A binder for this site had to recognize a surface of mixed chemistry, where aliphatic and aromatic side chains lay among charged groups and backbone amides on strands and loops. Covering such a surface excludes water, which favors greasy contacts but exacts a price for any polar group left without a partner. The target was a Rhynchosporium protein related to serine proteinase inhibitor IA-2, possibly a single domain of it, and the binder was a helical miniprotein of 92 residues. All structures and binding outcomes here were computed, and none was measured.

Target sequence: MKFTIFSVLALATAALAVTTPQKSIIVSWPDNTPSHIITEAMDKIKAAGGMITHEYKLIQGFAAQCPVKFLQEFRITGTEWNMAVEEDQMVSINSGS

Starting binder: SMEEDLRALLEVLRQMGLDVSAEELLEMRRQVLAEFGSSPPYREAANRAWREATRILREAKRDGMRVSSDEARRSIGILLRMAAREARRAHQ

Folding the sequences together gives this model.
Amino acid sequence: MKFTIFSVLALATAALAVTTPQKSIIVSWPDNTPSHIITEAMDKIKAAGGMITHEYKLIQGFAAQCPVKFLQEFRITGTEWNMAVEEDQMVSINSGS
Amino acid sequence: SMEEDLRALLEVLRQMGLDVSAEELLEMRRQVLAEFGSSPPYREAANRAWREATRILREAKRDGMRVSSDEARRSIGILLRMAAREARRAHQ
């Protein structure tokens, strides 16, 4: 019987790298936007496998890591409320055309 | 004017003890204009964004809100880009 502890570690690391490519985004709304719209947007990102990295005090908005696959759908959900999504100037993966 | 709007924003930042310089504000503006365009609609949008930032900061000061320099800087950048996108939509 062999002990291959280092093989288990390598597999776990590789699995994390493949599953959900993320983009750093900044999301904002006009200052008269109802607060539940902002909360629901944060919940949608979390439900899609993203995370909220900062909640702004001066403006109605937040910074998040958002799954790349969800980003287009997320932008569409915000059009009713004039939601703006900016991609942060972090290193982006080269996904090609 | 751009100069009047910059001066008003710098004054409220100073009153709140926030470390955001004229050079940083001008650089953020330059970056937005380089990305979106520097024609009059985009220059007017940048001025409007600075006036909006000034208004928001004055309200935060009146409300006793604790605001970091980083939050102010980031929020000003967001407002500049928001106004530029609105100008692009109106121009198209």
């Amino acid at each position: 019987m062999k002990f291959t502890i280092f093989s288990v570690l390598a597999l776990a690391t590789a699995a994390l790298a493949v599953t959900t490519p993320q983009k750093s985004i900044i999301v904002s709304w006009p200052d008269n936007t109802p607060s539940h719209i902002i909360t629901e947007a944060m919940d949608k990102i979390k439900a899609a496998g993203g995370m909220i990295t900062h909640e702004y005090k001066l403006i109605q908005g937040f910074a998040a890591q958002c799954p790349v696959k969800f980003l287009q759908e997320f932008r569409i959900t915000g059009t009713e409320w004039n939601m703006a999504v900016e991609e942060d100037q972090m290193v982006s993966i080269n996904s090609g055309s | 004017s751009m100069e009047e709007d910059l001066r008003a924003l710098l004054e409220v930042l100073r009153q709140m003890g926030l470390d955001v310089s004229a050079e940083e504000l001008l650089e953020m503006r330059r970056q937005v204009l380089a990305e979106f365009g520097s024609s009059p609609p985009y220059r007017e949008a940048a001025n409007r964004a600075w006036r909006e930032a000034t208004r928001i900061l004055r309200e935060a000061k009146r409300d006793g809100m604790r605001v970091s320099s980083d939050e102010a800087r980031r929020s000003i950048g967001i407002l500049l880009r928001m106004a530029a996108r609105e100008a692009r939509r109106a121009h198209q």

The starting design, which served as the first lead, presented its fourth helix to the target, with support from helix 3 and the loop between them.

On prediction, V67→I/R74→A/S75→G made binding much weaker. In the current lead, the binder's loop residue V67 and helix 4 residue S75 lay against target L58, while R74 covered target Y56. The mutant could not be placed reliably. Shortening two contact residues, one to helix-destabilizing glycine, may have removed too much support.

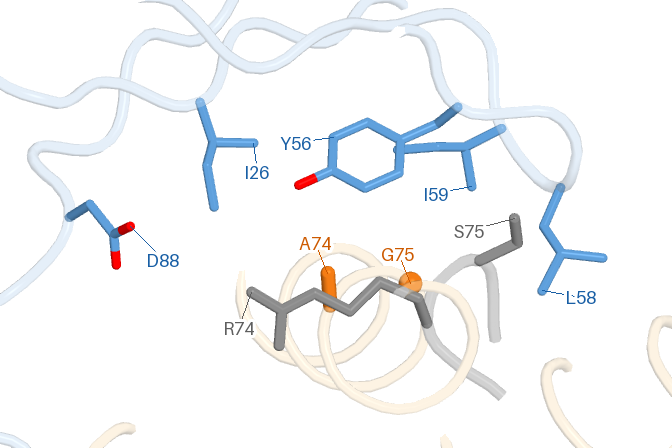
The S75→G and R74→A swaps near target Y56, L58 and I59, with old side chains in gray, new ones in orange and target residues in blue, as in all the close-ups. These views use one predicted model apiece and draw its polar contacts as dashes; only those that persist from model to model count as bonds in the text.

For V67→A/A72→G, the computed consequence was poorer binding. A67 still met target L58, and G72 grazed it as alanine had, although the smaller residues presumably covered it less well. An unfavorable approach of binder E52 to the like-charged target D31 disappeared, without rescuing the mutant.

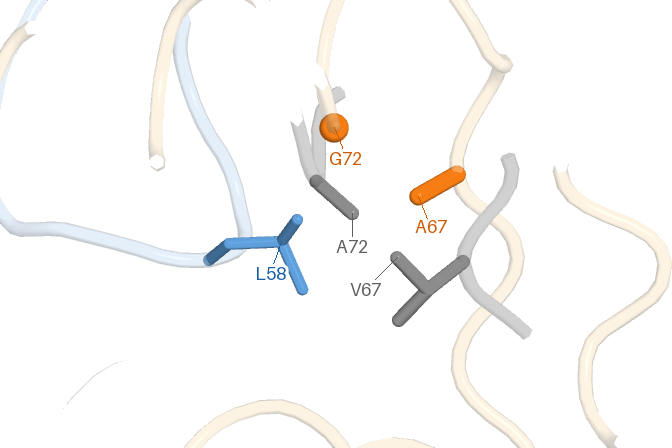
V67→A and A72→G beside target L58.

S75→R/I78→L likely made a far looser binder than the current lead. I78, on helix 4, had bridged target I26, Y56 and I59, and the mutant found no convincing placement. Arginine may have been too bulky beside target L58, or leucine's different branching may have spoiled the fit.

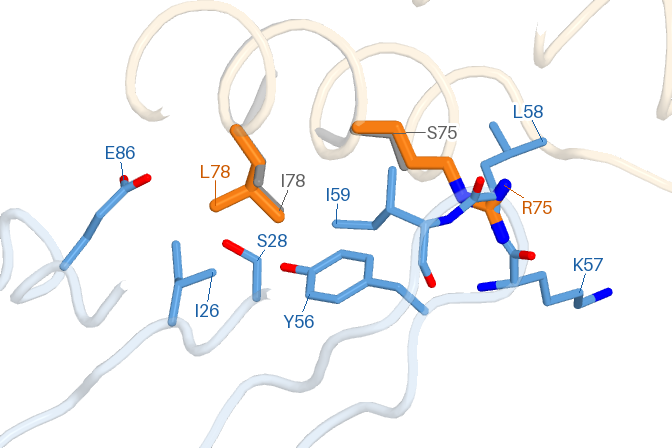
I78→L and S75→R near target I26, Y56, L58 and I59, with the mutant laid onto the earlier design's pose.

With A72→P/R74→Y applied, predicted binding went down. P72 packed against target L58, and Y74 reached target H54 as well as Y56, but binder R66 lost its backbone hydrogen bond to target K57. Proline, which lacks an amide hydrogen, may have distorted the start of helix 4 and the adjoining loop.

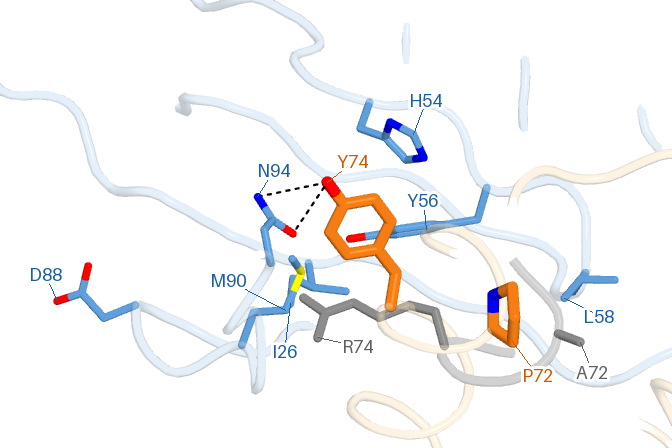
R74→Y and A72→P near target H54, Y56 and L58.

According to the model, V67→I/R74→Q strengthened binding, and this mutant became the current lead. Isoleucine extended the loop's contact from target L58 to K57, while glutamine kept the packing against target Y56 and added a hydrogen bond to it. Either gain could have contributed. Because V67→I had also appeared in the first mutant, the company it kept evidently mattered.

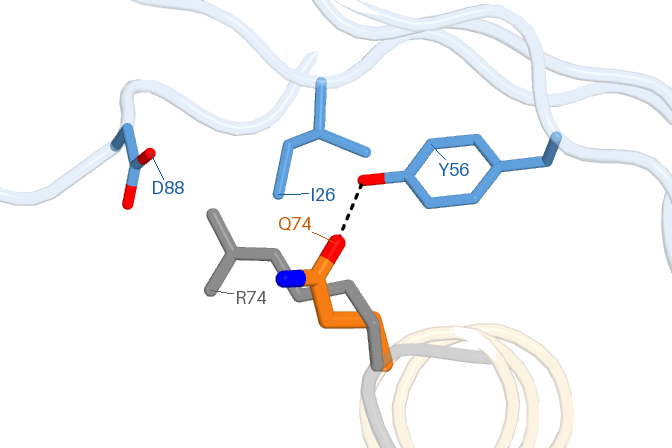
R74→Q beside target I26, Y56 and D88.

In the case of I78→M/M82→H, modelled binding worsened. On helix 4, M82 had only brushed target S28, W29 and P30. Histidine packed against all three and hydrogen-bonded to the side chain and backbone of S28, and binder R89 reached target N82. M78 kept isoleucine's partners, so the contacts did not explain the decline, though its flexibility may have carried a cost.

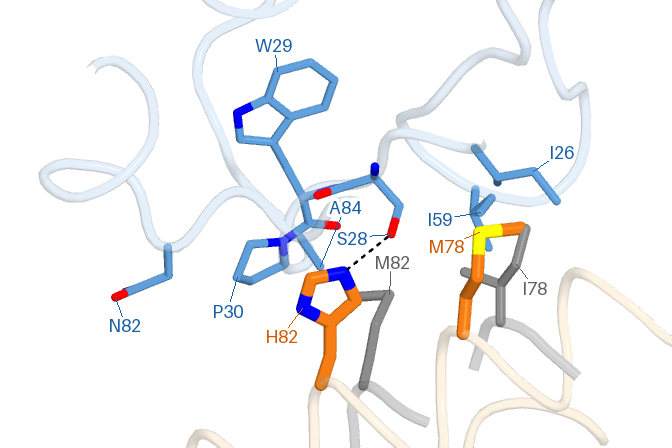
I78→M and M82→H among target I26, S28, W29, P30 and I59.

L57→Y/M82→L was expected to give a much looser binder. Y57, on helix 3, still touched target L58, and L82 settled against target S28 and W29. Binder A60 and M65 gained contact with L58, but S75 lost it, and binder E71 gave up its hydrogen bond to that leucine's backbone. The larger ring may have shifted the packing at the expense of this polar anchor.

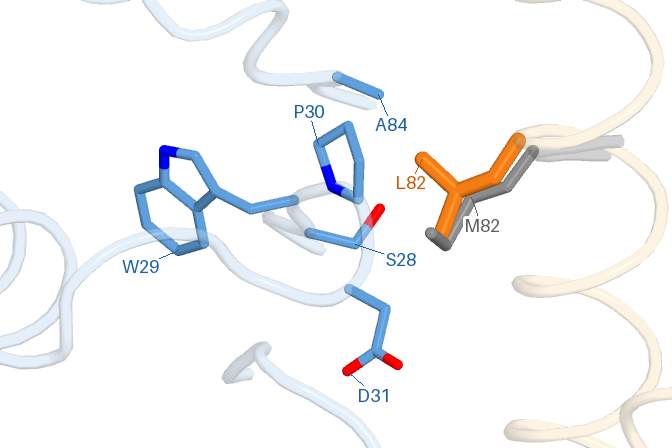
M82→L beside target S28, W29 and P30.

When I78→T/R89→L was introduced, computed binding fell sharply, leaving no dependable model of the complex. Binder R89 had made no lasting contact, so suspicion fell on threonine, which offered less bulk and a hydroxyl to the nonpolar patch of target I26, Y56 and I59.

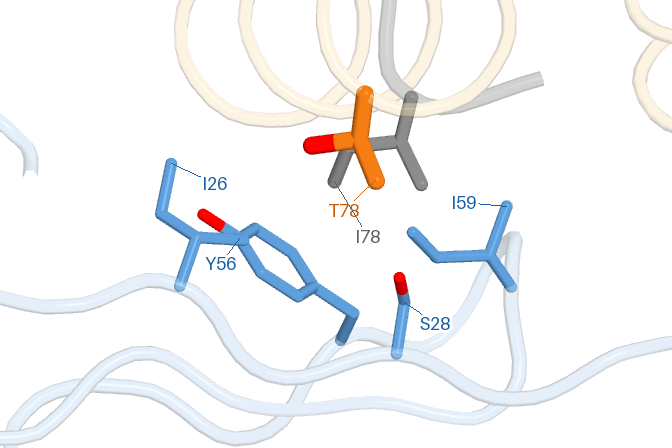
I78→T facing target I26, Y56 and I59.

On prediction, I67→V/I78→E left binding far weaker, and the binder's position was uncertain. Valine at 67 had been tolerated in the starting design. The likelier cause was glutamate at 78, which would have had to shed water to sit against the same nonpolar patch.

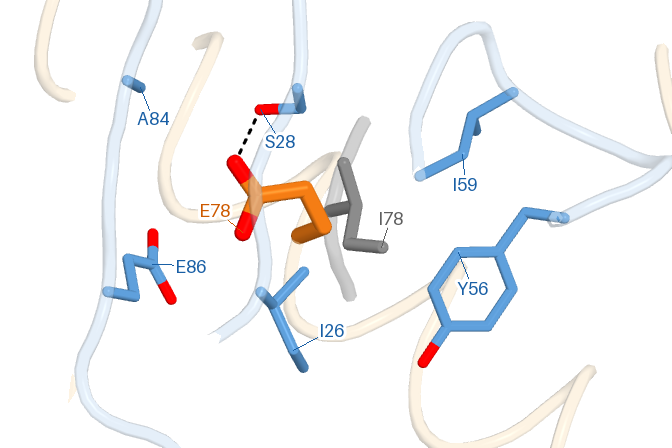
I78→E near target I26, Y56, I59 and E86.

For R66→V/M82→R, the calculation indicated improved binding, and both swaps passed into the current lead. The binder's R66 had by now only skimmed target K57, and valine restored the backbone hydrogen bond. R82 lay along target S28, W29 and P30, hydrogen-bonding to the S28 side chain and the backbones of target S28 and N82. A long stem with a polar tip seemed to suit this mixed surface.

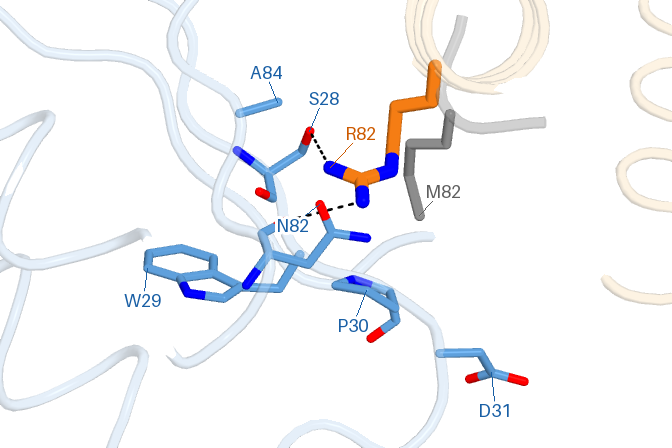
M82→R beside target S28, W29, P30 and N82.

L79→F/R82→K likely loosened binding greatly relative to the current lead. On helix 4, F79 met target I59 as leucine had, but K82 only grazed target W29 and P30 and made none of arginine's hydrogen bonds. Keeping the charge was apparently no substitute for the broad guanidinium group, though phenylalanine's bulk may also have hurt.

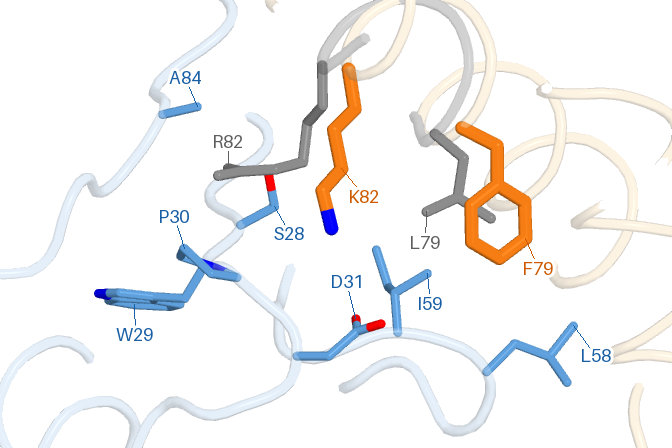
R82→K and L79→F near target S28, W29, P30 and I59.

With E71→D/R82→K in place, predicted binding dropped steeply. E71, early in helix 4, had hydrogen-bonded to target H54 and the backbones of K57 and L58 while packing along Y56 to L58. Aspartate, one methylene shorter, kept only the H54 bond. K82 formed a salt bridge with target D31 but lost arginine's contacts.

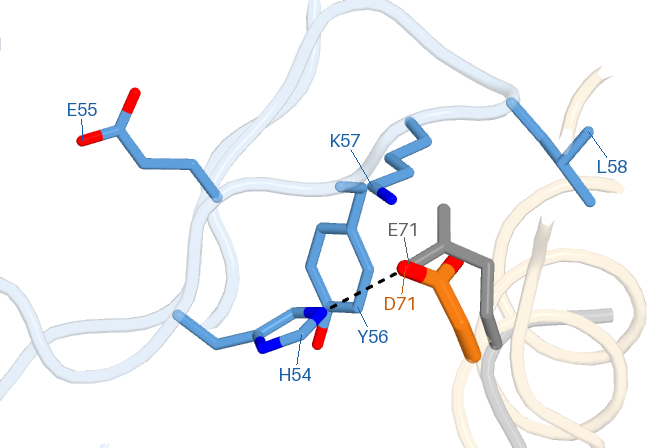
E71→D beside target H54, Y56, K57 and L58.

In the model, I67→V/L79→H/R82→T made binding much weaker, with no trustworthy arrangement of the two chains. The swaps trimmed the loop residue at target K57 and L58, put a polar ring where leucine had met target I59, and removed arginine's reach. Their separate costs could not be resolved.

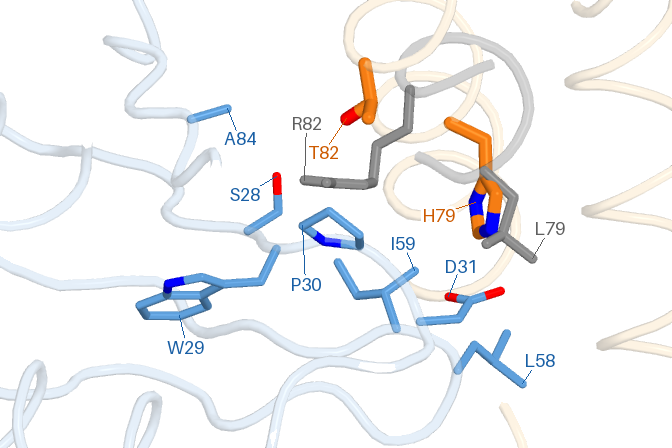
R82→T and L79→H near target S28, W29, P30 and I59.

The computed consequence of I78→G/R85→Q was a severe loss of binding, and the complex was poorly defined. Glycine offered no side chain to target I26, Y56 and I59, and neutral glutamine could not preserve the salt bridge from R85, on helix 4, to target E86. Both losses probably mattered.

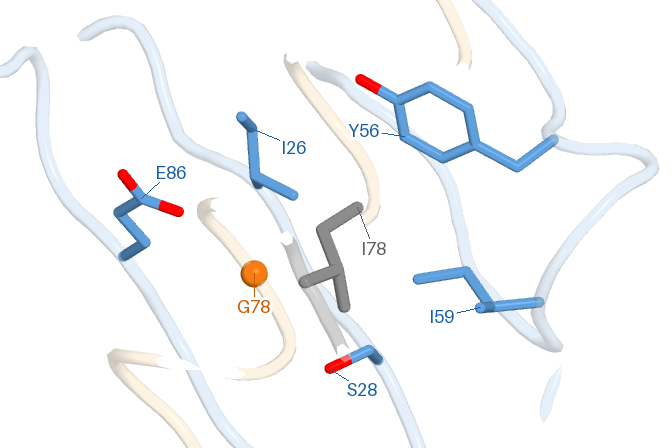
I78→G facing target I26, Y56 and I59.

L57→F/I78→T was predicted to yield a far looser binder. F57 stayed on target L58 and binder S75 gained contact with target I59, but T78 touched only I59, having let go of I26 and Y56. This supported the inference that threonine was too small to span the patch.

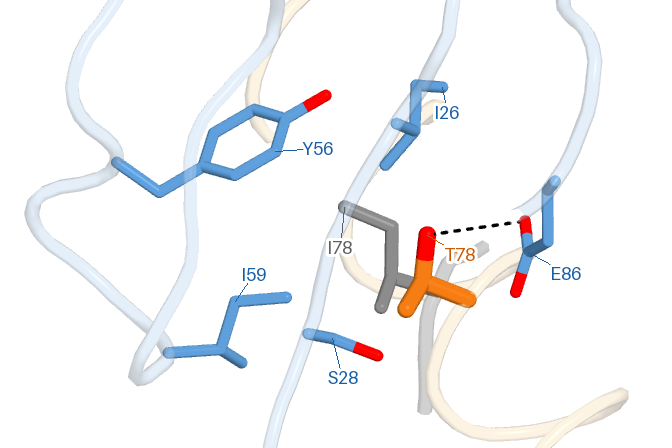
I78→T among target I26, S28, Y56 and I59.

When R55→K/E71→D/R89→S was applied, modelled binding declined. On helix 3, K55 did not maintain arginine's salt bridge to target D31. D71 held target H54 and Y56 but again missed the backbones of K57 and L58, suggesting insufficient reach. S89 gave up only a glancing contact with target N82, and binder R82 slipped off target P30.

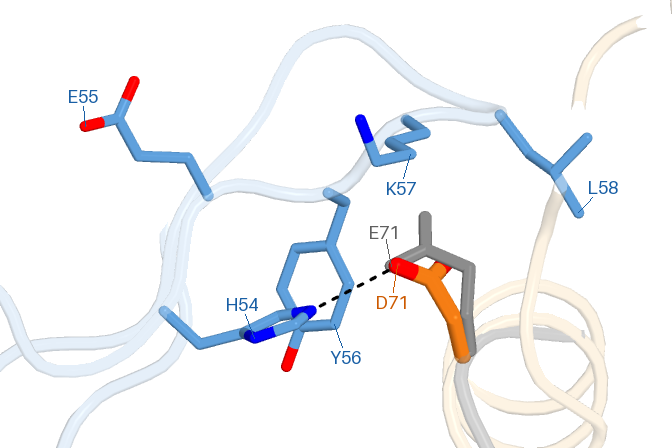
E71→D beside target H54, Y56, K57 and L58, with the old binder laid onto the new pose.

On prediction, I56→V/L79→M made binding little different, and the current lead was retained. V56, on helix 3, still met target L58, and M79 still met target I59. Both swaps preserved aliphatic character, which perhaps sufficed there.

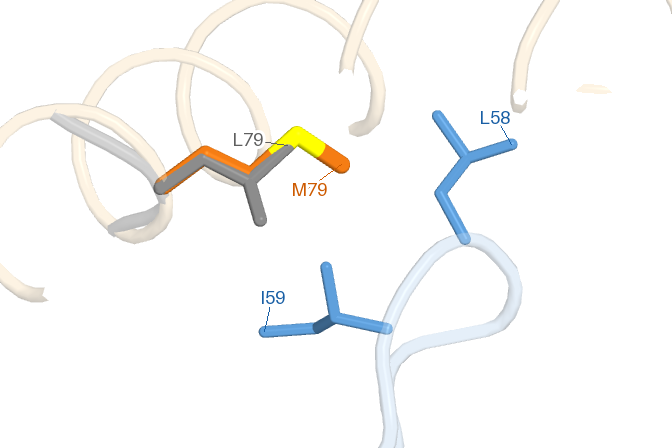
L79→M beside target L58 and I59.

For E35→R/E52→Q/R82→Y, computed binding improved, and the mutant became the current lead. Position 35, on helix 2, made no steady contact before or after. On helix 3, neutral Q52 hydrogen-bonded to target D31, which glutamate had not engaged. Y82 lost the hydrogen bonds to target S28 but kept the one to the N82 backbone, and its ring covered target S28, W29, P30 and now A84. These gains plausibly outweighed the losses, which included binder V66's backbone bond to target K57.

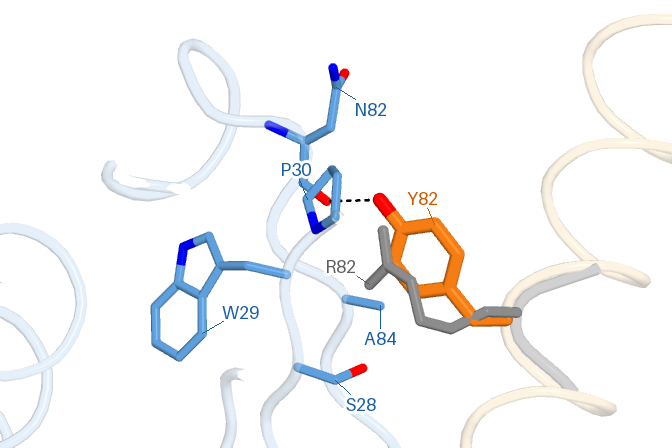
R82→Y against target S28, W29, P30, N82 and A84.

This mutant was the best design overall. It carried E35→R/E52→Q/R66→V/V67→I/R74→Q/M82→Y relative to the start, had a confidently modelled interface, and was predicted to bind far better.

Final binder: SMEEDLRALLEVLRQMGLDVSAEELLEMRRQVLARFGSSPPYREAANRAWRQATRILREAKRDGMVISSDEARQSIGILLRYAAREARRAHQ

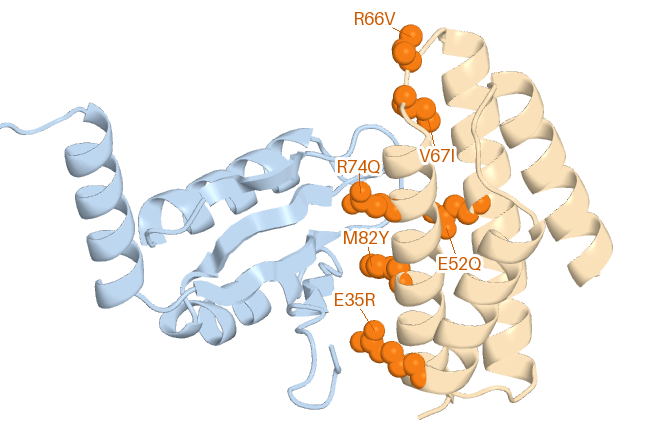
The whole final complex, with the target in pale blue, the binder in pale orange and the side chains that differ from the start as orange spheres.

Since swaps were never tested singly, the preferences of individual positions remained inferences. The predictions favored a nonpolar core, with binder I78 spanning target I26, Y56 and I59, leucine or methionine at 79 on target I59, and aliphatic residues at 56, 57 and 67 around target L58, alongside the small S75. Around this core they favored polar groups with sufficient reach: binder E71 for target H54 and the K57 and L58 backbones, Q74 for target Y56, Q52 and R55 for target D31, and R81 and R85 for target E86. Binder position 82 fared best with tyrosine or arginine, long side chains able both to cover target S28 to P30 and to bond to the N82 backbone.

The predictions disfavored mutants carrying any tested replacement of binder I78, aspartate at 71, lysine or threonine at 82, rings at 57 or 79, or glycine or proline in helix 4. Even swaps that preserved charge or hydrophobicity often accompanied weaker predicted binding, suggesting that this target was sensitive to a side chain's length and shape as well as its chemical class.